A binder for the peptide deformylase-like protein of Rickettsia conorii faces a chemically mixed surface. Nonpolar side chains lie among charged groups and exposed backbone, and any polar group that loses its water on binding needs a partner in return.

The target sequence is: MNQDKPYYQIVYAPNDIFKKQAEYIDIVDDNIRTIVDKMLQNLHIERAVGLGANMVGILKRIAVVDLHENNKSSPIVFINPNITYFSEEKQTFIEGSLSFPGIEASITRSKAIKVKYLDYNGNKQELAAEGFLATVIQHEIEYLNGKTFLDSLSKLKRDTLLKKMLKHIKLHPPHIHGSGCRH

The starting design is a minibinder of 66 residues: SHNYDSYEESRDRFREKLKEVFSKEGDESYLLLTNDELAMIGMLYFADEISLEEALAKVRAIIAKK

Predicted complex (target, then binder):
């Protein structure tokens, strides 16, 4: 890489990184905050509600979430997130991923969760989430654990969706963001 | 994860669909649904994962619990 950009390139499936568990962060220092800053920029550029560090090629336990409720940015930074409570009540949303372009699936998850994490400054936090926010958080933490939203699906459904993704990539090839792509 | 326009679009489109269906009976009970409930059912409906009949059954079940 010949330039230090304020964001990362998205890693697209298939890629072995999505099968690996992200590493625990011992100390939230300026290096970690730089990673978070760039991930937040990716979230904005991609217009996404959530992003895990493995989706940008980094095996660290970092996720960022911003639902843009009422068109207002309100990001949450999750370092070493751990869900400590899952409700028995479930909910189903349509989910997609930046790393799996052109496909979506119906995914069932807990309606309410509690998550403990470190924030941007390394301070301990706890969040009770339900509804769409809970789904987004569960989705991103699952990626950090080496699993994707497709892993809960039947083999037939997963294979069908992966074929659809490959067709989408042929019609709409992903491109590299940033000044390196401009001349 | 999902892009944030998809959640709001599905919620708003589904609210308009419920208004269309429920107003034929003079029924405003769909207004009891939360944003998450509208988005959840709307996303499933517009993705063709559930039929309109299934979507309305989910809506009525939610209203009945309120």
């Amino acid at each position: 890489m010949n330039q230090d950009k304020p964001y990362y390139q998205i890693v697209y499936a298939p890629n072995d990184i999505f099968k690996k568990q992200a590493e625990y962060i011992d100390i939230v220092d300026d290096n970690i905050r730089t990673i978070v800053d760039k991930m937040l920029q990716n979230l904005h550029i991609e217009r996404a509600v959530g992003l895990g560090a493995n989706m940008v090629g980094i095996l660290k336990r970092i996720a960022v979430v911003d639902l843009h409720e009422n068109n207002k940015s309100s990001p949450i930074v999750f370092i070493n997130p751990n869900i400590t409570y899952f409700s028995e009540e479930k909910q189903t949303f349509i989910e997609g991923s930046l790393s799996f372009p052109g496909i979506e699936a119906s995914i069932t998850r807990s309606k309410a969760i509690k998550v403990k994490y470190l924030d941007y400054n390394g301070n301990k936090q706890e969040l009770a989430a339900e509804g769409f926010l809970a789904t987004v958080i569960q989705h991103e933490i699952e990626y950090l654990n080496g699993k994707t939203f497709l892993d809960s699906l039947s083999k037939l459904k997963r294979d069908t969706l992966l074929k659809k993704m490959l067709k989408h990539i042929k019609l709409h090839p992903p491109h590299i963001h940033g000044s390196g792509c401009r001349h | 994860s999902h892009n944030y326009d998809s959640y709001e679009e599905s919620r708003d489109r589904f609210r308009e669909k419920l208004k269309e269906v429920f107003s034929k009976e003079g029924d405003e009970s769909y207004l009891l649904l939360t944003n998450d409930e509208l988005a959840m059912i709307g996303m499933l409906y517009f993705a063709d994962e559930i039929s309109l009949e299934e979507a309305l059954a989910k809506v009525r079940a939610i209203i009945a619990k309120k």

All structures and effects on binding here are computed estimates, untested by experiment. Each mutant is made from, and compared with, the incumbent, the best design so far.

The binder is changed by E49A, and what follows is a large predicted impairment of binding. Glu49, in a loop, rests against target Ser106 and forms a salt bridge with target Lys157. Alanine cannot supply that charge, but the mutant has no reliably modeled binding position, so the cause is uncertain.

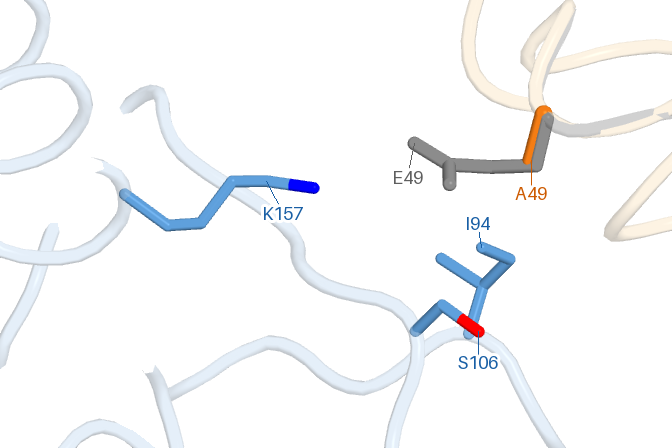
E49A overlaid on the incumbent's pose, with the old side chain gray, the new one orange, and target Ile94, Ser106 and Lys157 blue. Throughout, dashed lines are the polar contacts of just the one model drawn; a bond that most other predictions lack is treated as absent in the text.

E49P seems, in the model, to leave affinity about intact. Proline merely grazes target Ile94 and also forfeits the salt bridge, so lost charge alone is unlikely to explain the alanine result. The starting design remains the incumbent.

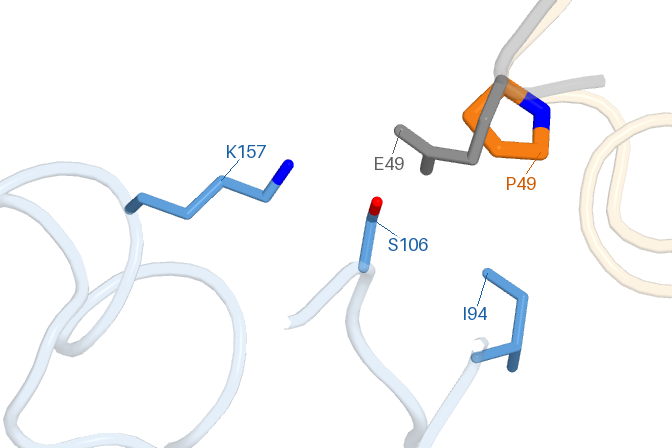
E49P beside target Ile94, Ser106 and Lys157.

In silico, L44P should sharply lower affinity for the target. Leu44, in the binder's third helix, lies against target Ile94, whereas the mutant cannot be placed with confidence. Proline lacks an amide hydrogen and may distort the helix as well as remove a nonpolar contact.

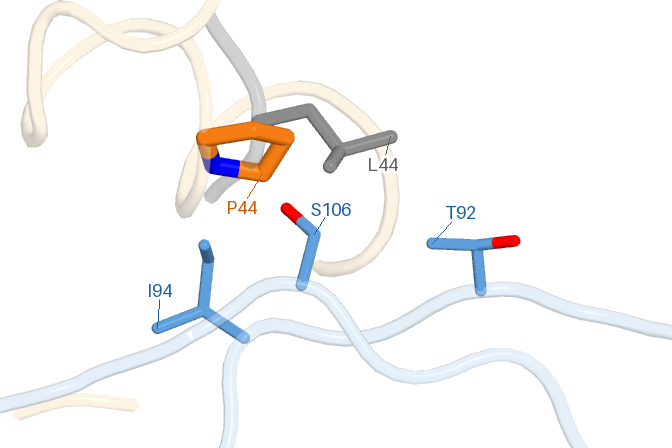
L44P with target Thr92, Ile94 and Ser106.

Under S1A, the interface is predicted to become stronger, and this mutant becomes the incumbent. The binder's terminal serine touches target Val49 and hydrogen-bonds to the backbone of target Gly50. Alanine gives up both contacts, but still sits against Gly50, keeps its backbone hydrogen bonds to target Gly96 and His139, and adds one to target Ser97. Backbone pairing may matter more here than the hydroxyl.

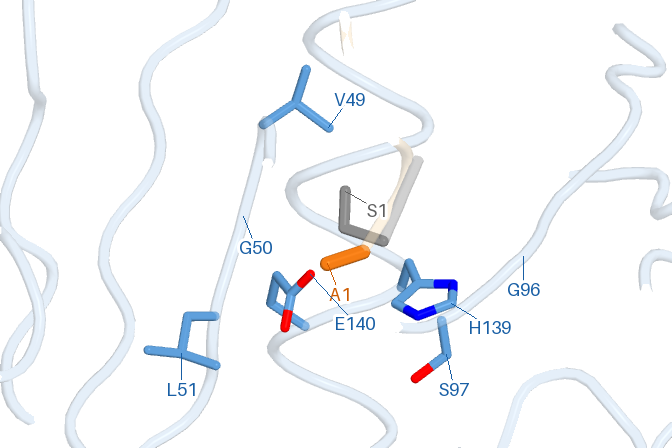
S1A among target Val49, Gly50, Gly96, Ser97 and His139.

Computed binding strength for the E49K mutant seems far lower than for the incumbent. No dependable complex emerges. Repulsion from target Lys157 is conceivable, but Glu49 now only brushes target Ile94 and Ser106, and the contacts do not explain why proline is tolerated while lysine and alanine are not.

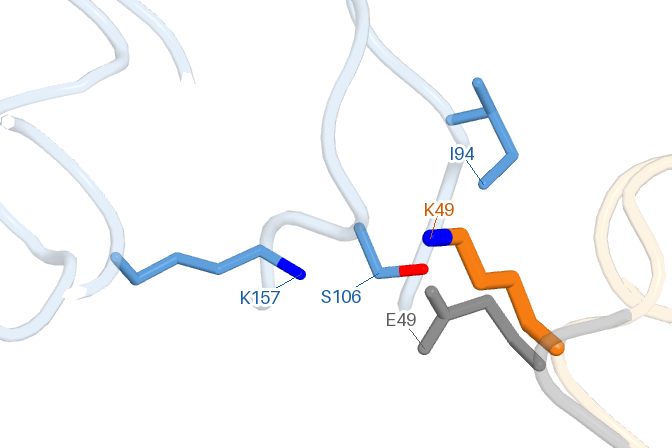
E49K near target Ile94, Ser106 and Lys157.

The mutation M40F brings a severe predicted impairment of binding. Met40, in the third helix, lies across Thr92 and Phe93 of a target strand. The mutant's placement is unresolved, but a rigid ring may fit poorly where a flexible chain can adapt.

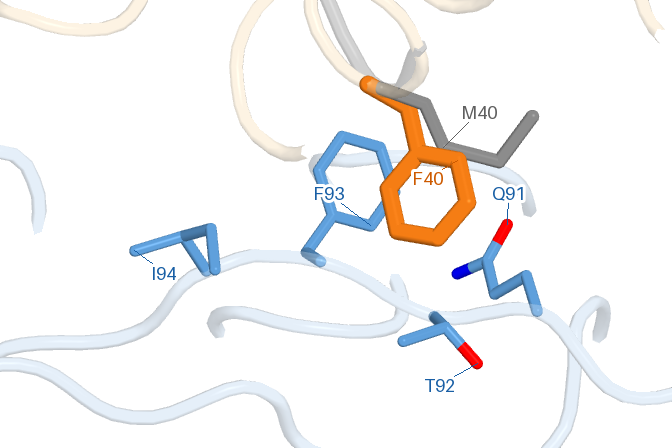
M40F superimposed on the incumbent's pose, with target Gln91, Thr92, Phe93 and Ile94.

Y7R seems to diminish predicted affinity greatly. Tyr7, in the binder's first helix, meets target Phe132, and with arginine the model finds no convincing arrangement. Putting a charge in place of a ring beside this nonpolar residue is probably costly.

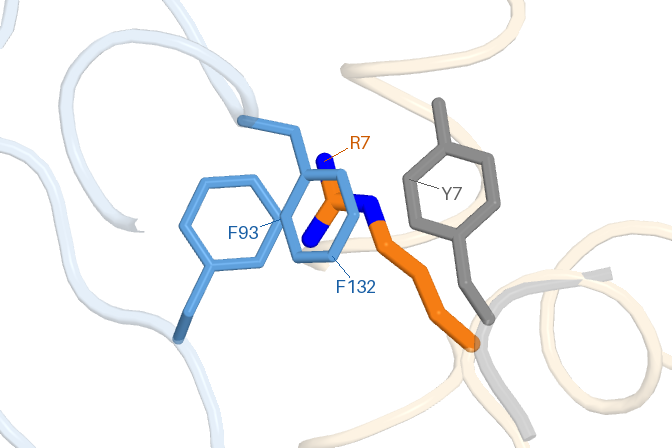
Y7R overlaid on the incumbent's pose, with target Phe93 and Phe132.

In silico, H2R should lower affinity. His2, in the binder's terminal loop, nestles against target Val49, Glu95 and Phe132 and hydrogen-bonds to the target backbone at Val49 and Ile94. Arginine loses all of this and only skims target Arg47 and Glu104, suggesting that the recess suits a flat ring better than a long cation.

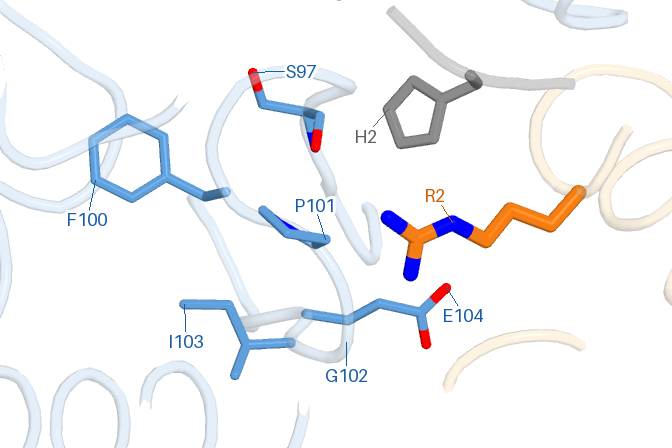
H2R with the incumbent laid onto the mutant's pose, showing target Ser97, Phe100, Ile103 and Glu104.

Under L44K, the interface is expected to become much weaker. Leucine's contact with target Ile94 gives way to an ill-defined complex. Lysine, unlike proline, is comfortable in a helix, so the two losses together point to a need for nonpolar packing at binder position 44.

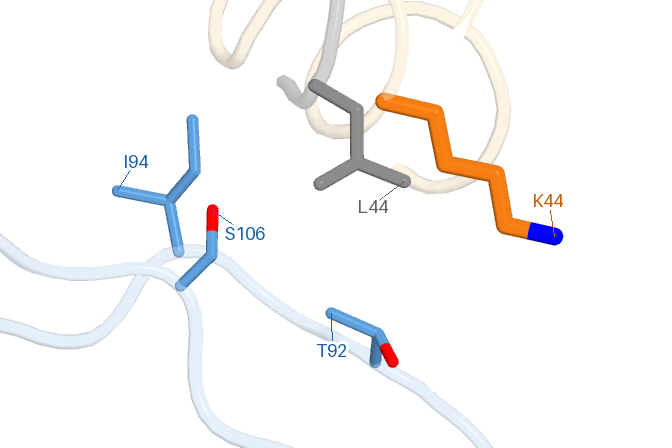
L44K beside target Thr92, Ile94 and Ser106.

Predicted binding strength for the D5E mutant falls far below the incumbent's. Asp5, in the first helix, forms a salt bridge with target Arg47. Glutamate retains the charge and adds just a methylene group, yet yields no trustworthy bound structure. The ion pair may depend on reach as well as charge.

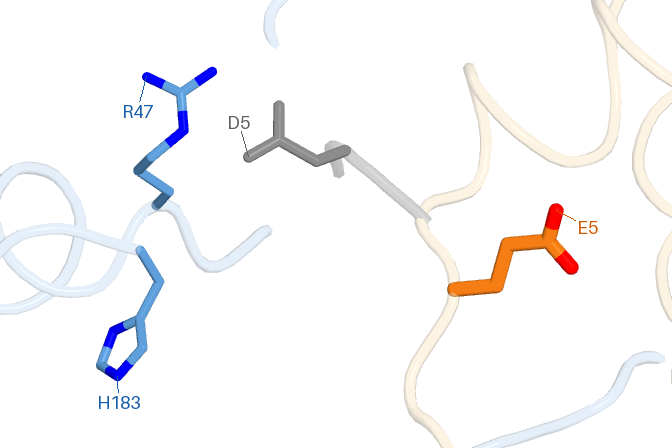
D5E superimposed on the incumbent's pose, with target Arg47 and His183.

The binder is changed by Y4D, and modeled binding is heavily impaired. Tyr4, also in the first helix, hydrogen-bonds to target Arg47 and lies against it and target Val49 and His68. The mutant finds no clear seat. Aspartate could in principle pair with arginine, but presumably cannot replace the ring's broad surface.

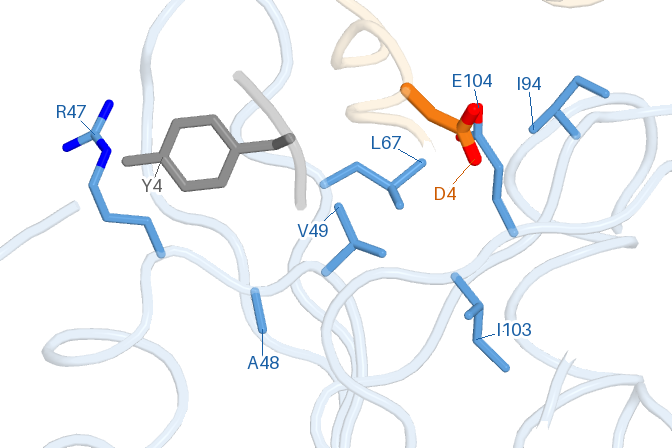
Y4D overlaid on the incumbent's pose, with target Arg47, Ala48, Val49 and Leu67.

H2W seems to enhance predicted affinity, and it joins S1A in the incumbent. Tryptophan keeps histidine's backbone bond to target Val49 and its packing partners, though it loses the bond to target Ile94. It also reaches target Gly96, Ser97, Val136 and His139, and hydrogen-bonds to target Glu140. The larger ring plausibly fills the recess while offering a donor, a combination arginine does not achieve. Elsewhere, binder Met43 gains contact with target Phe93, and binder Leu44 with target Thr92.

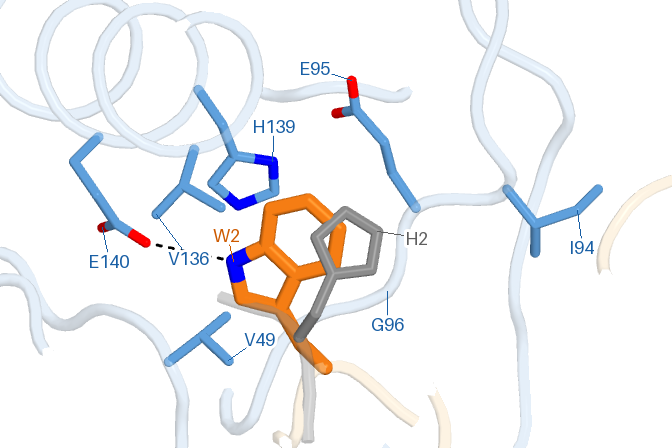
H2W among target Val49, Glu95, Val136, His139 and Glu140.

In silico, M43F should lower affinity steeply. Met43, in the third helix, presses against target Phe93 and Ile94, while the mutant's bound position is uncertain. Both side chains are nonpolar, so shape is the likelier difficulty.

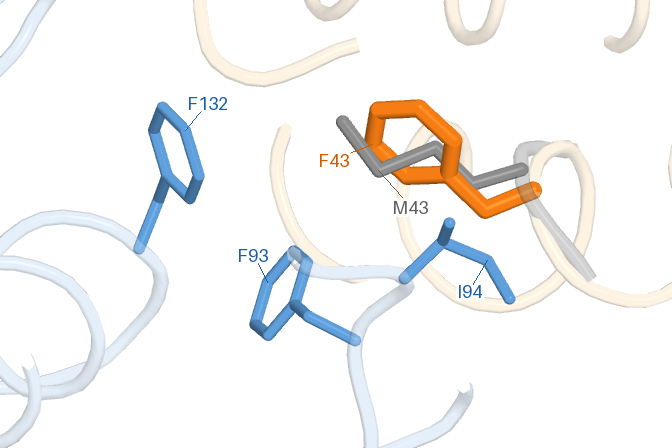
M43F with target Phe93, Ile94 and Phe132.

Under N3K, the interface is predicted to become weaker. Asn3, in the binder's terminal loop, lightly touches the target from Glu46 to Val49. Lysine gains a salt bridge with Glu46, a hydrogen bond to its backbone, and packing against target Arg47. These contacts do not explain the loss, although desolvating and ordering a lysine may cost more than they return.

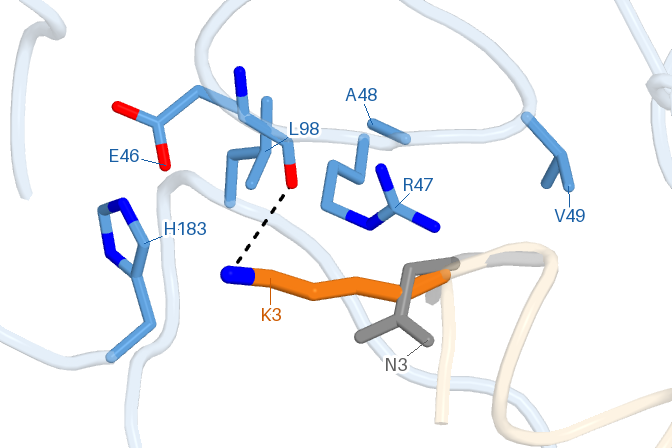
N3K beside target Glu46, Arg47, Ala48 and Val49.

Computed binding strength for M40F, now tried alongside binder Trp2, again seems far lower than for the incumbent. Methionine still covers target Thr92 and Phe93, and phenylalanine again leaves the complex unsettled. The repetition suggests a local mismatch that tryptophan cannot offset.

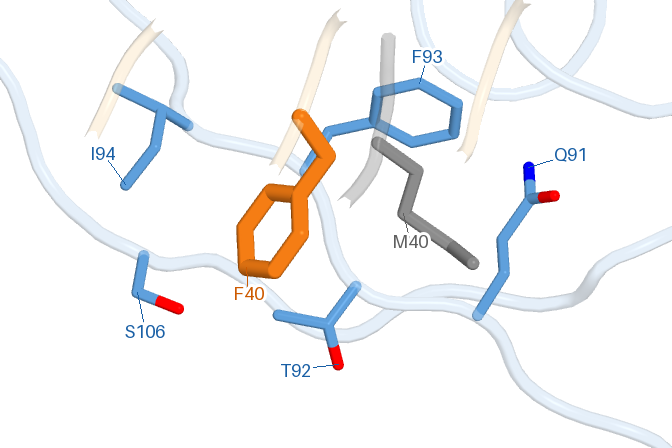
M40F near target Gln91, Thr92, Phe93 and Ile94.

The binder is changed by E8N, and what follows is a predicted enhancement of binding, so the mutation is kept. Glu8, in the first helix, only grazes target His68 and Asn71, and asparagine grazes Asn71 alone. Removing a peripheral charge may help, but such faint contacts do not account for the gain.

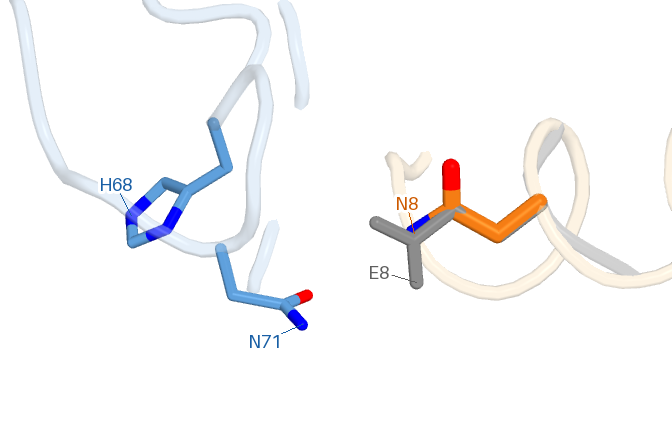
E8N with target His68 and Asn71.

The best design overall carries S1A, H2W and E8N. Its interface is modeled with confidence, and it is predicted to bind far better than the starting design.

Its sequence is: AWNYDSYNESRDRFREKLKEVFSKEGDESYLLLTNDELAMIGMLYFADEISLEEALAKVRAIIAKK

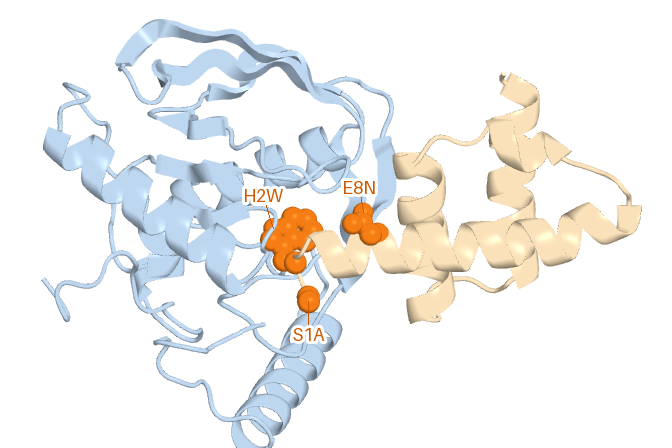
The whole final complex, with the target pale blue, the binder pale orange, and the side chains changed by S1A, H2W and E8N as orange spheres.

For this target, the predictions favor a binder with a small alanine at position 1 and, at position 2, a large aromatic side chain able to hydrogen-bond to target Glu140. In the first helix, they favor aromatic rings at positions 4 and 7, against target Arg47 and Phe132 respectively, a short acid at 5 to pair with Arg47, and asparagine over glutamate at 8. In the third helix, flexible methionines at 40 and 43 and leucine at 44 cover the target strand from Thr92 to Ile94. Binder Asp36 and Ala47 also make contact, though no mutant tests them.

The predictions discourage phenylalanine in place of those methionines, proline or lysine at 44, positive charge at 2, 3 or 7, aspartate at 4, and a longer acid at 5. At binder position 49 they accept glutamate or proline but disfavor alanine and lysine, for reasons the contacts leave open.